Engineer: The target is a bacterial acyl carrier protein, with this sequence: MPTEDKLKKIFAEALGIPHGIVDDNLKYAELAEWDSVAHMTLIAAIEEAFDIMMDAEDVIEMSSFVRAKQIVAKYHQ

The starting binder is a nanobody, with this sequence: QVQLVESGGGVVQAGGSLRLSCAASGSNFRVFLMAWYRQAPGNVRRLVAAIALVFGMINYEDSVRGRFTISRDNAENTVSLQMNSLKPEDTAIYYCNVWVRRGTRSRLYQSWGQGTQVTVSS

Predicted structure:
């Protein structure tokens, strides 16, 4: 599964939102479903799926789908 | 291995107040979010309030907004829930919840307290 498609699936499941709205416009500040608990669920799911451990700065700064792609790319290499 | 110690539950008359407290302890861990959930008889456990380091996020269940206040002491990894204007429907077992990472070799995980009973009589 391509990394972006894998990440979209994780976002949809963790945030409880439809697949189709997970795109480059998705930002935490503009999505009510992306609350503090959902954020931690999302981080944990990404860490599990990609076998990575994000540092605290990346956890704090993952505020959009675009940022999530950038962060995963940073660790997945 | 992160230990959670809850306190502050009890019996109170409607309109009264209680303050719940939960301290996370152990070695070599970092707390990313602290929360209170509650479970009334016959119901699922549901979020009451959460406070995270991330984005300064504080979230409340709609039914407690304006009445309950969550706060955190980062130096002691302690979360508190000030519960004012209590109603009989607030009666439940309240559970402390944390999202933590232990050391540098574990993924994020949740830990739960054993629960403290809050009973609000009319």

Numbering runs sequentially along each chain, not by an antibody scheme. What does the site look like?

Analyst: It is mostly helical, with a hydrophobic patch around target M40 and an acidic edge at E47, E48 and D51. Binder F32, L33, W99 and L108 surround M40, while binder R101 and R107 form salt bridges with the acidic edge. CDR2 meets target Y28, S36, H39 and I60. Every structure and outcome here is computed, not measured in a lab.

Engineer: Is T104P a favourable change for binding?

Analyst: It is predicted to be neutral. Threonine and proline at this CDR3 position both only graze target M53, so there seems little to gain or lose. T104 stays.

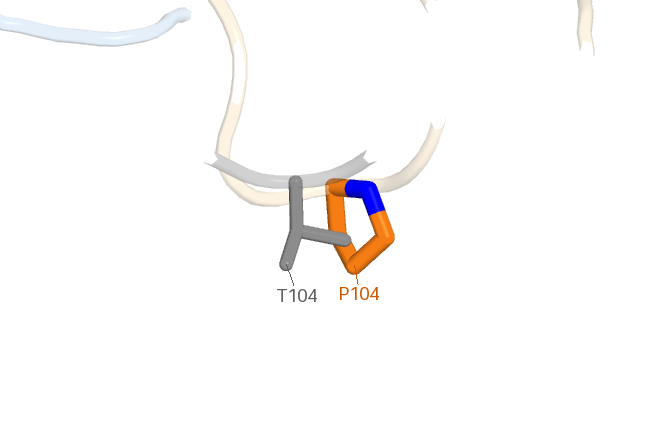
T104P, with the old side chain gray and the new one orange; target residues, blue in close-ups, are too distant to be drawn. Dashes in these pictures mark polar contacts in a single prediction; the text counts only contacts that most of the models share.

Engineer: Hypothetically, would G56N weaken this binder's hold on the target or strengthen it?

Analyst: Neither, in the prediction. This CDR2 position has no lasting target contact with either residue. Neighbouring binder M57 loses touch with target D35, at no evident cost. G56 stays.

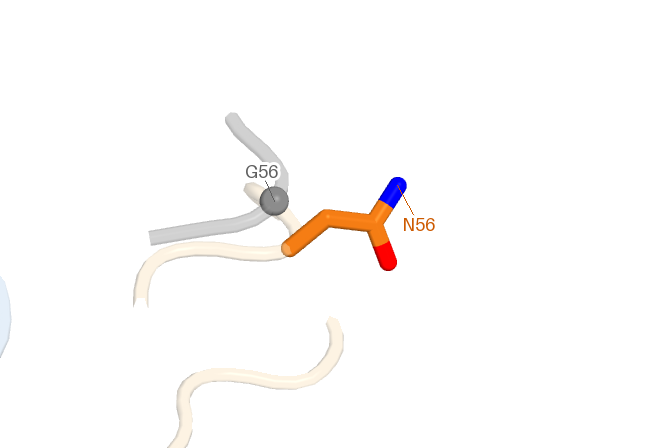
G56N, with no target residue near enough to draw.

Engineer: Can F32I+W99K+T104M be regarded as beneficial?

Analyst: No, it is predicted to be highly detrimental. Binder F32 originally rests against target M40, A56 and V59, and W99 against target M40, T41 and A44. The mutant cannot be placed reliably. Removing both aromatics from the hydrophobic patch is a plausible cause, but no replacement is isolated.

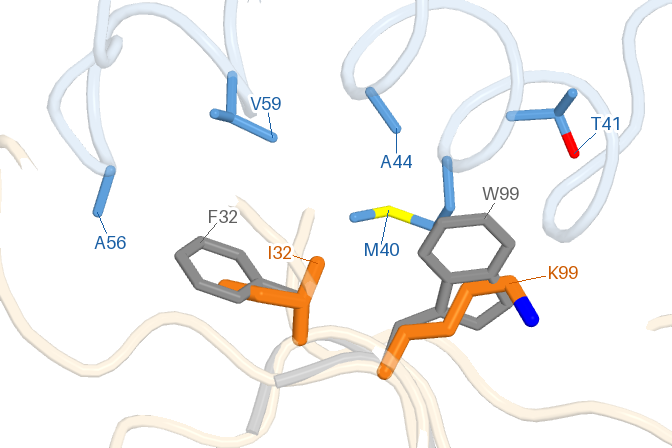
F32I+W99K laid onto the earlier pose, with target M40, T41, A44, A56 and V59.

Engineer: Does the R107S mutant lose affinity?

Analyst: No, predicted affinity is preserved. The arginine's salt bridges to target E48 and D51 disappear, and serine merely brushes target M53. Exposed salt bridges often add little because water competes for the charges, which may apply here. R107 stays.

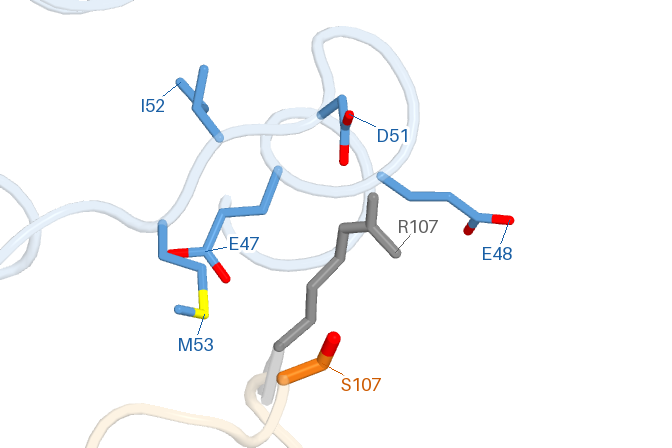
R107S beside target E47, E48, D51, I52 and M53.

Engineer: Should L33E+F55L bind worse than the best design so far?

Analyst: Yes, it is expected to bind far worse. Binder L33 lies against target S36, V37 and M40, and F55 against target Y28, H39, I60 and S63, but the mutant has no trustworthy placement. Burying glutamate beside V37 and M40 could be costly, though this pair cannot separate the two effects.

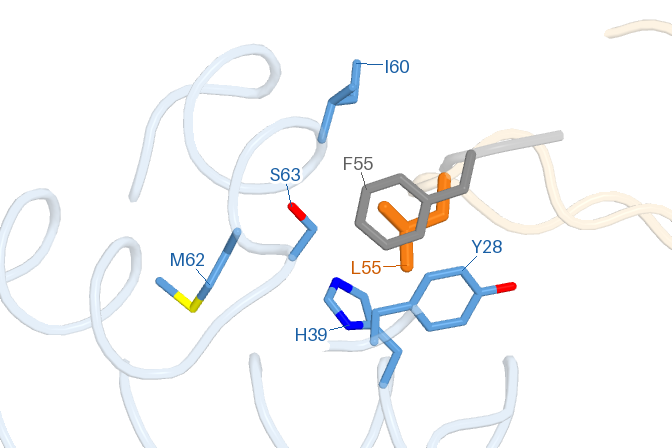
F55L with target Y28, H39, I60, M62 and S63.

Engineer: Is F32V+N59S+S106Y favourable?

Analyst: No, it is predicted to be strongly unfavourable, with no dependable binding geometry. It shrinks binder F32 over the hydrophobic patch, shortens N59, which hydrogen-bonds to target S36, and adds bulk near target M53. Any of these could contribute.

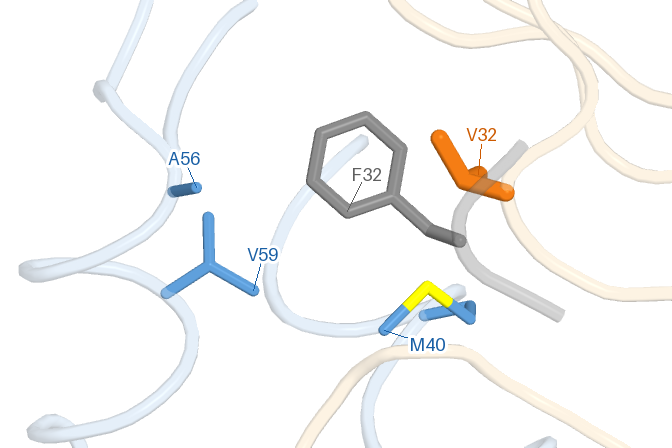
F32V with target M40, A56 and V59.

Engineer: Would F55W+R107F make this a worse binder or a better one?

Analyst: Neither, as modelled. Tryptophan keeps the contacts of binder F55, reaches target M62 and hydrogen-bonds to the backbone of target I60. Binder F107 lies along the acidic edge and target M53, without salt bridges. The changes may cancel, or each may matter little. The starting design stays.

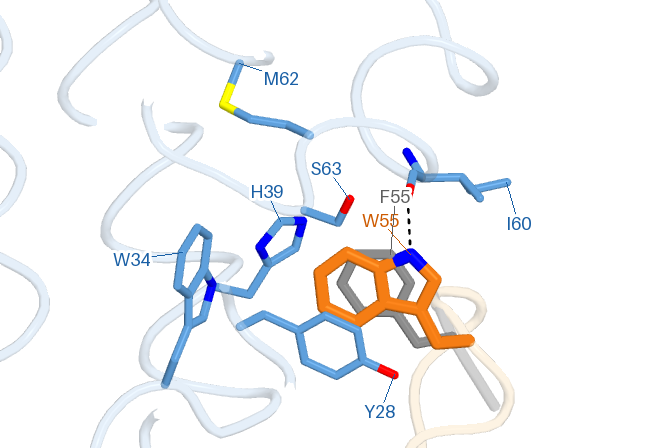
F55W among target Y28, W34, H39, I60, M62 and S63.

Engineer: Can W99T be regarded as beneficial?

Analyst: No, it is predicted to be detrimental. The tryptophan in CDR3 spans target M40, T41 and A44, whereas threonine hardly reaches M40. This single replacement suggests that broad coverage of that helix matters.

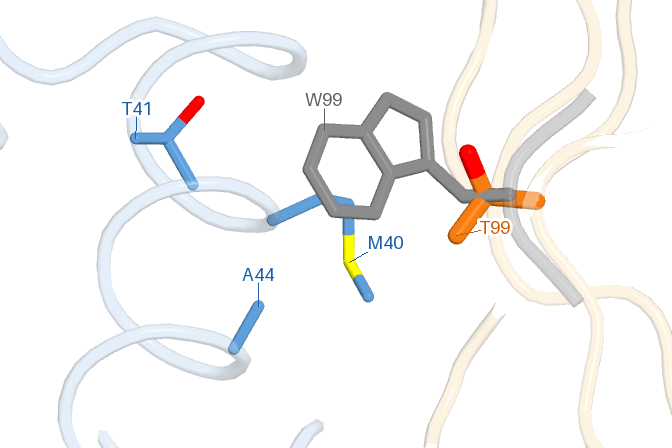
W99T against target M40, T41 and A44.

Engineer: Does the F55R mutant lose affinity?

Analyst: No, it gains predicted affinity. Phenylalanine touches target Y28, H39, I60 and S63, while arginine holds no stable contact, so the contacts do not explain the gain. F55R becomes the best design so far.

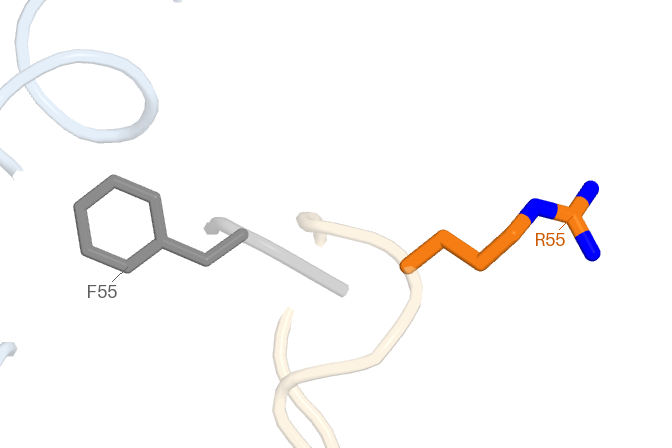
F55R, with the old binder laid onto the new pose and no target residue near enough to draw.

Engineer: Should M57E+W99F+T104P bind worse than that design?

Analyst: Yes, worse in the prediction. At binder position 57, glutamate gains a hydrogen bond to target Y28 but gives up methionine's contacts with target S36 and H39. Binder F99 misses target A44, and P104 still just skims target M53. Elsewhere, binder N59 loses its hydrogen bond to the target S36 backbone, while the binder L108 backbone gains one to target E47. No single cause stands out.

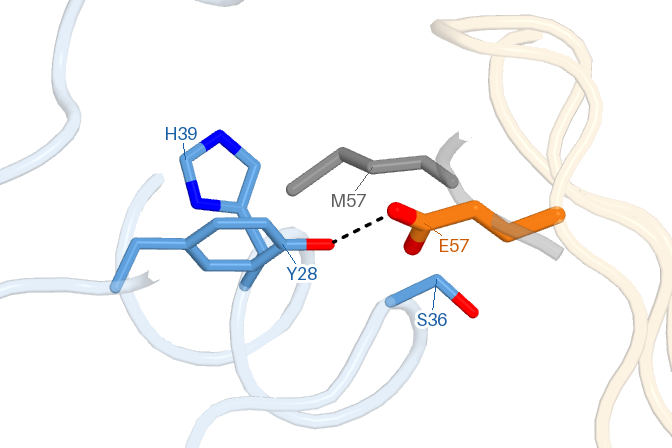
M57E with target Y28, S36 and H39.

Engineer: Is M57E+W99F favourable without the proline?

Analyst: No, it is also predicted to be unfavourable, so the decline does not require T104P. Binder E57 again hydrogen-bonds to target Y28, and F99 again falls short of target A44. Given W99T, the smaller ring is a reasonable suspect. The F55R design stays.

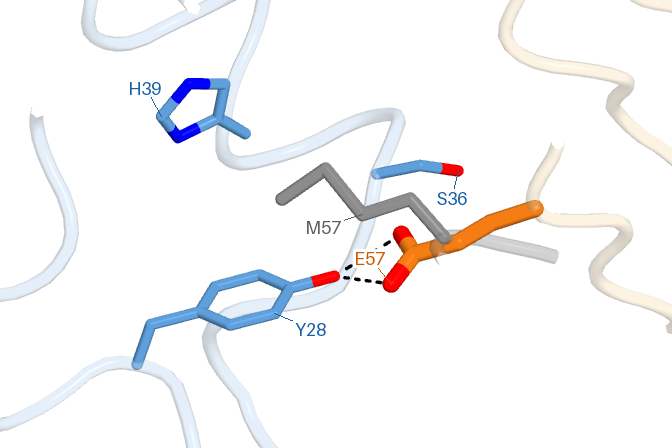
M57E beside target Y28, S36 and H39.

Engineer: Would N28G+R55L+M57E leave the nanobody worse at binding the target, or better?

Analyst: Better, as modelled. Unlike arginine, binder L55 settles against target S36, H39, M40 and I60. Binder E57 hydrogen-bonds to target Y28, while binder position 28 makes no regular contact before or after. Leucine may suit this partly hydrophobic surface, although the credit belongs to the set. All three are carried forward, which also suggests that L55 and E57 were not the main trouble in earlier mutants.

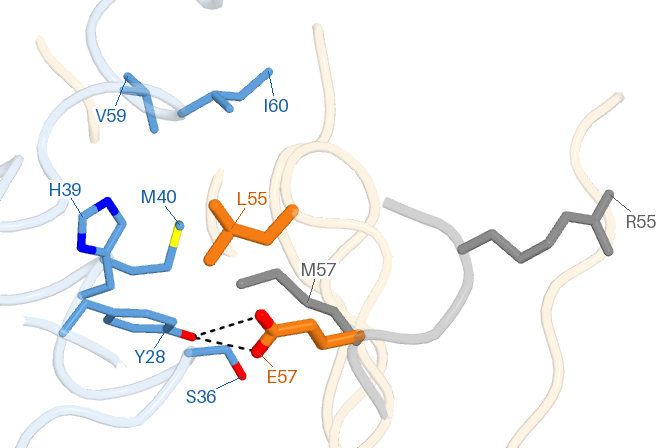
R55L+M57E, with the old binder laid onto the new pose, near target Y28, S36, H39, M40, V59 and I60.

Engineer: Can V54I be regarded as beneficial?

Analyst: Yes, it is predicted to be beneficial. Both side chains at this CDR2 position touch target I60, and isoleucine's extra carbon may fill the space more snugly. Nearby, target M40 regains contact with binder F32 and loses it with binder L55. V54I is kept.

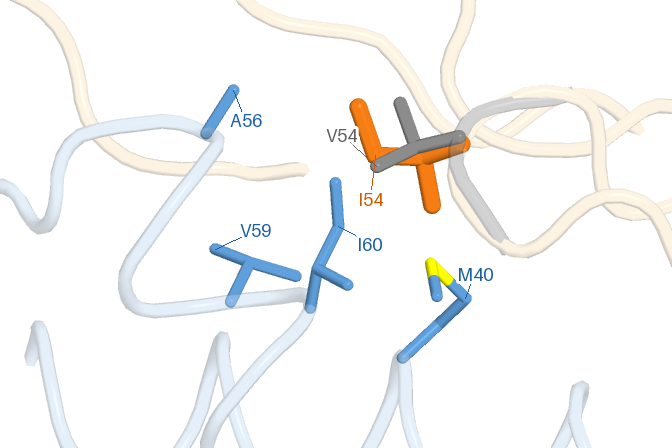
V54I with target M40, A56, V59 and I60.

Engineer: Does F32L+L33I+R101T lose affinity?

Analyst: Yes, the predicted loss is large. Binder I33 keeps leucine's contacts, but L32 no longer reaches target V59. Binder T101 gives up arginine's salt bridge to target E47 and its hydrogen bond to the backbone of target M54. The losses at 32 and 101 are the likelier causes, though neither is isolated.

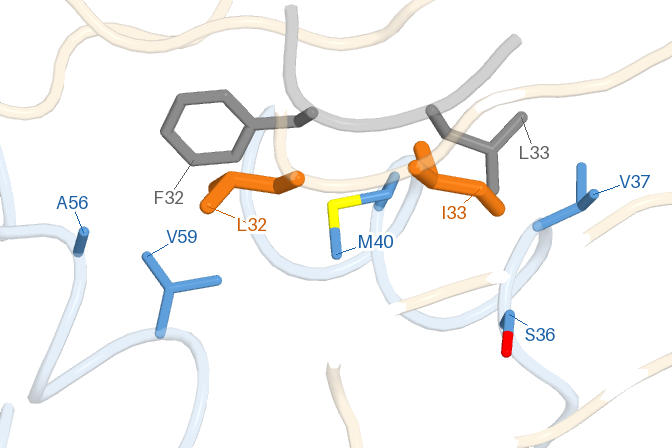
F32L+L33I against target S36, V37, M40, A56 and V59.

Engineer: Should L33F+L55Y+R107N bind worse than the best design so far?

Analyst: Yes, it is expected to bind far worse. Binder F33 keeps the same partners, Y55 retains target I60 but loses S36 and H39, and binder N107 forms no salt bridges. Since R107S is neutral in the starting design, a poor fit of the larger rings seems more likely than the lost charge.

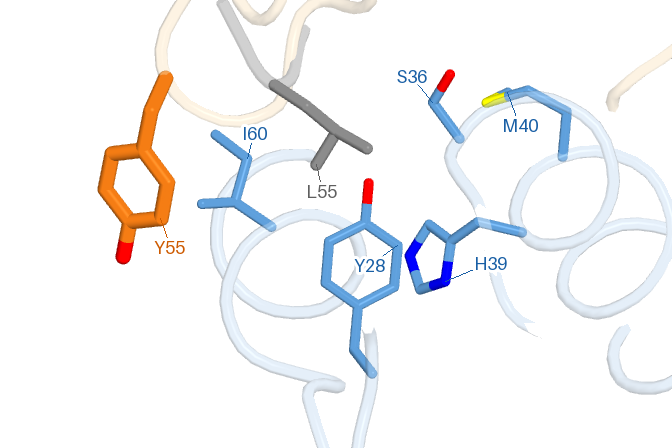
L55Y with target Y28, S36, H39, M40 and I60.

Engineer: Is F32Y+E57Q+N59Y favourable?

Analyst: No, the prediction is strongly unfavourable. Binder Y32 loses target M40, and binder Y59 loses asparagine's hydrogen bond to target S36. Binder Q57 hydrogen-bonds to both target Y28 and S36, apparently without compensating. Binder L55 also leaves target I60, so the added bulk may disturb the fit.

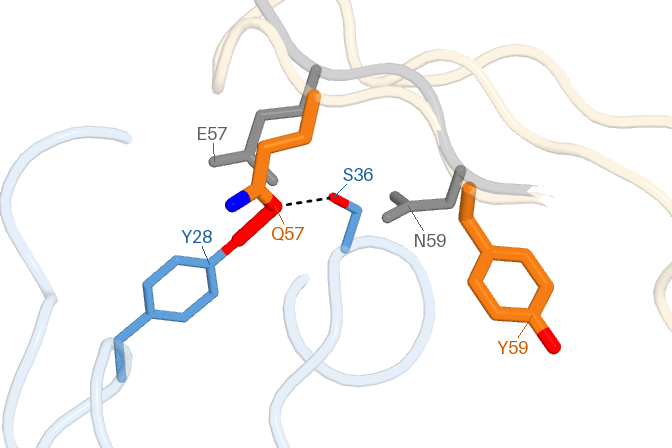
E57Q+N59Y beside target Y28 and S36.

Engineer: With F29I+A52S, would the binder engage the target less well or better?

Analyst: Better, according to the prediction, and both are kept. Binder position 29 has no persistent target contact, and position 52 only grazes target S36 with either side chain. Binder L55 now reaches target Y28. A subtle adjustment of the loops is possible, but the replaced residues' own contacts do not explain the gain.

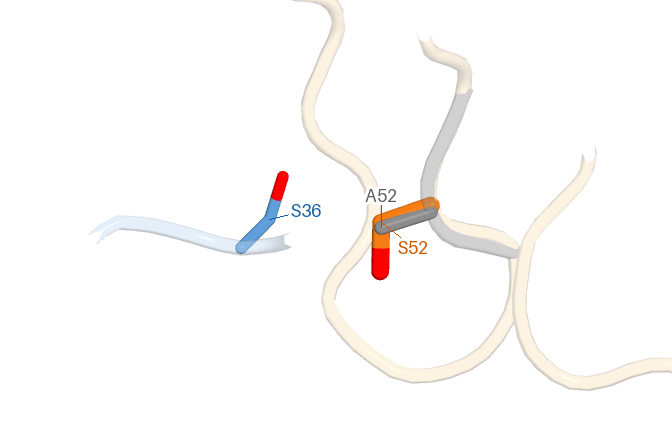
A52S beside target S36.

Engineer: Which design is best overall?

Analyst: The one carrying N28G+F29I+A52S+V54I+F55L+M57E. It is predicted to bind far better than the start, with a confidently modelled interface. Its sequence is: QVQLVESGGGVVQAGGSLRLSCAASGSGIRVFLMAWYRQAPGNVRRLVAAISLILGEINYEDSVRGRFTISRDNAENTVSLQMNSLKPEDTAIYYCNVWVRRGTRSRLYQSWGQGTQVTVSS

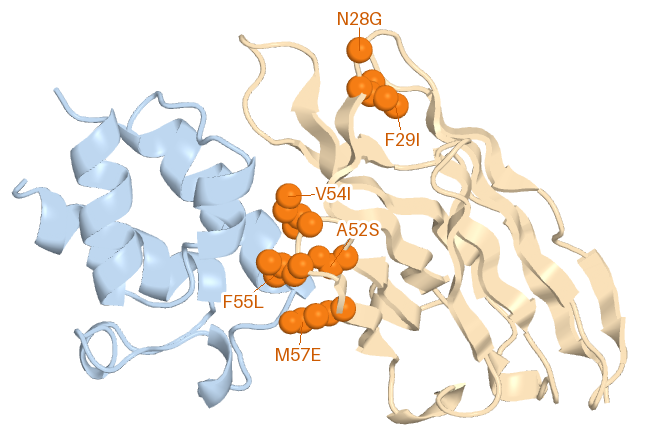
The final complex, with the target pale blue, the binder pale orange and side chains that differ from the start as orange spheres.

Engineer: What does this target want from a binder?

Analyst: The predictions favour hydrophobic cover around target M40, supplied by binder F32, L33, W99 and L108. The case for a broad aromatic at 99 is clearest. Every mutant changing 32 or 33 fares far worse, though always with other replacements present.

In CDR2, they favour isoleucine at 54 against target I60. Leucine at 55 fits the best design, although arginine's gain there shows that more contact is not automatically better. Polar binder E57 and N59 supply hydrogen bonds to target Y28 and S36. At the acidic edge, binder R101 appears worth keeping against target E47, whereas position 107 can do without its charge.

The predictions argue against shrinking binder W99 and, less certainly, against putting charge into the hydrophobic patch, replacing binder F32, or crowding binder positions 33 and 59 with aromatic rings.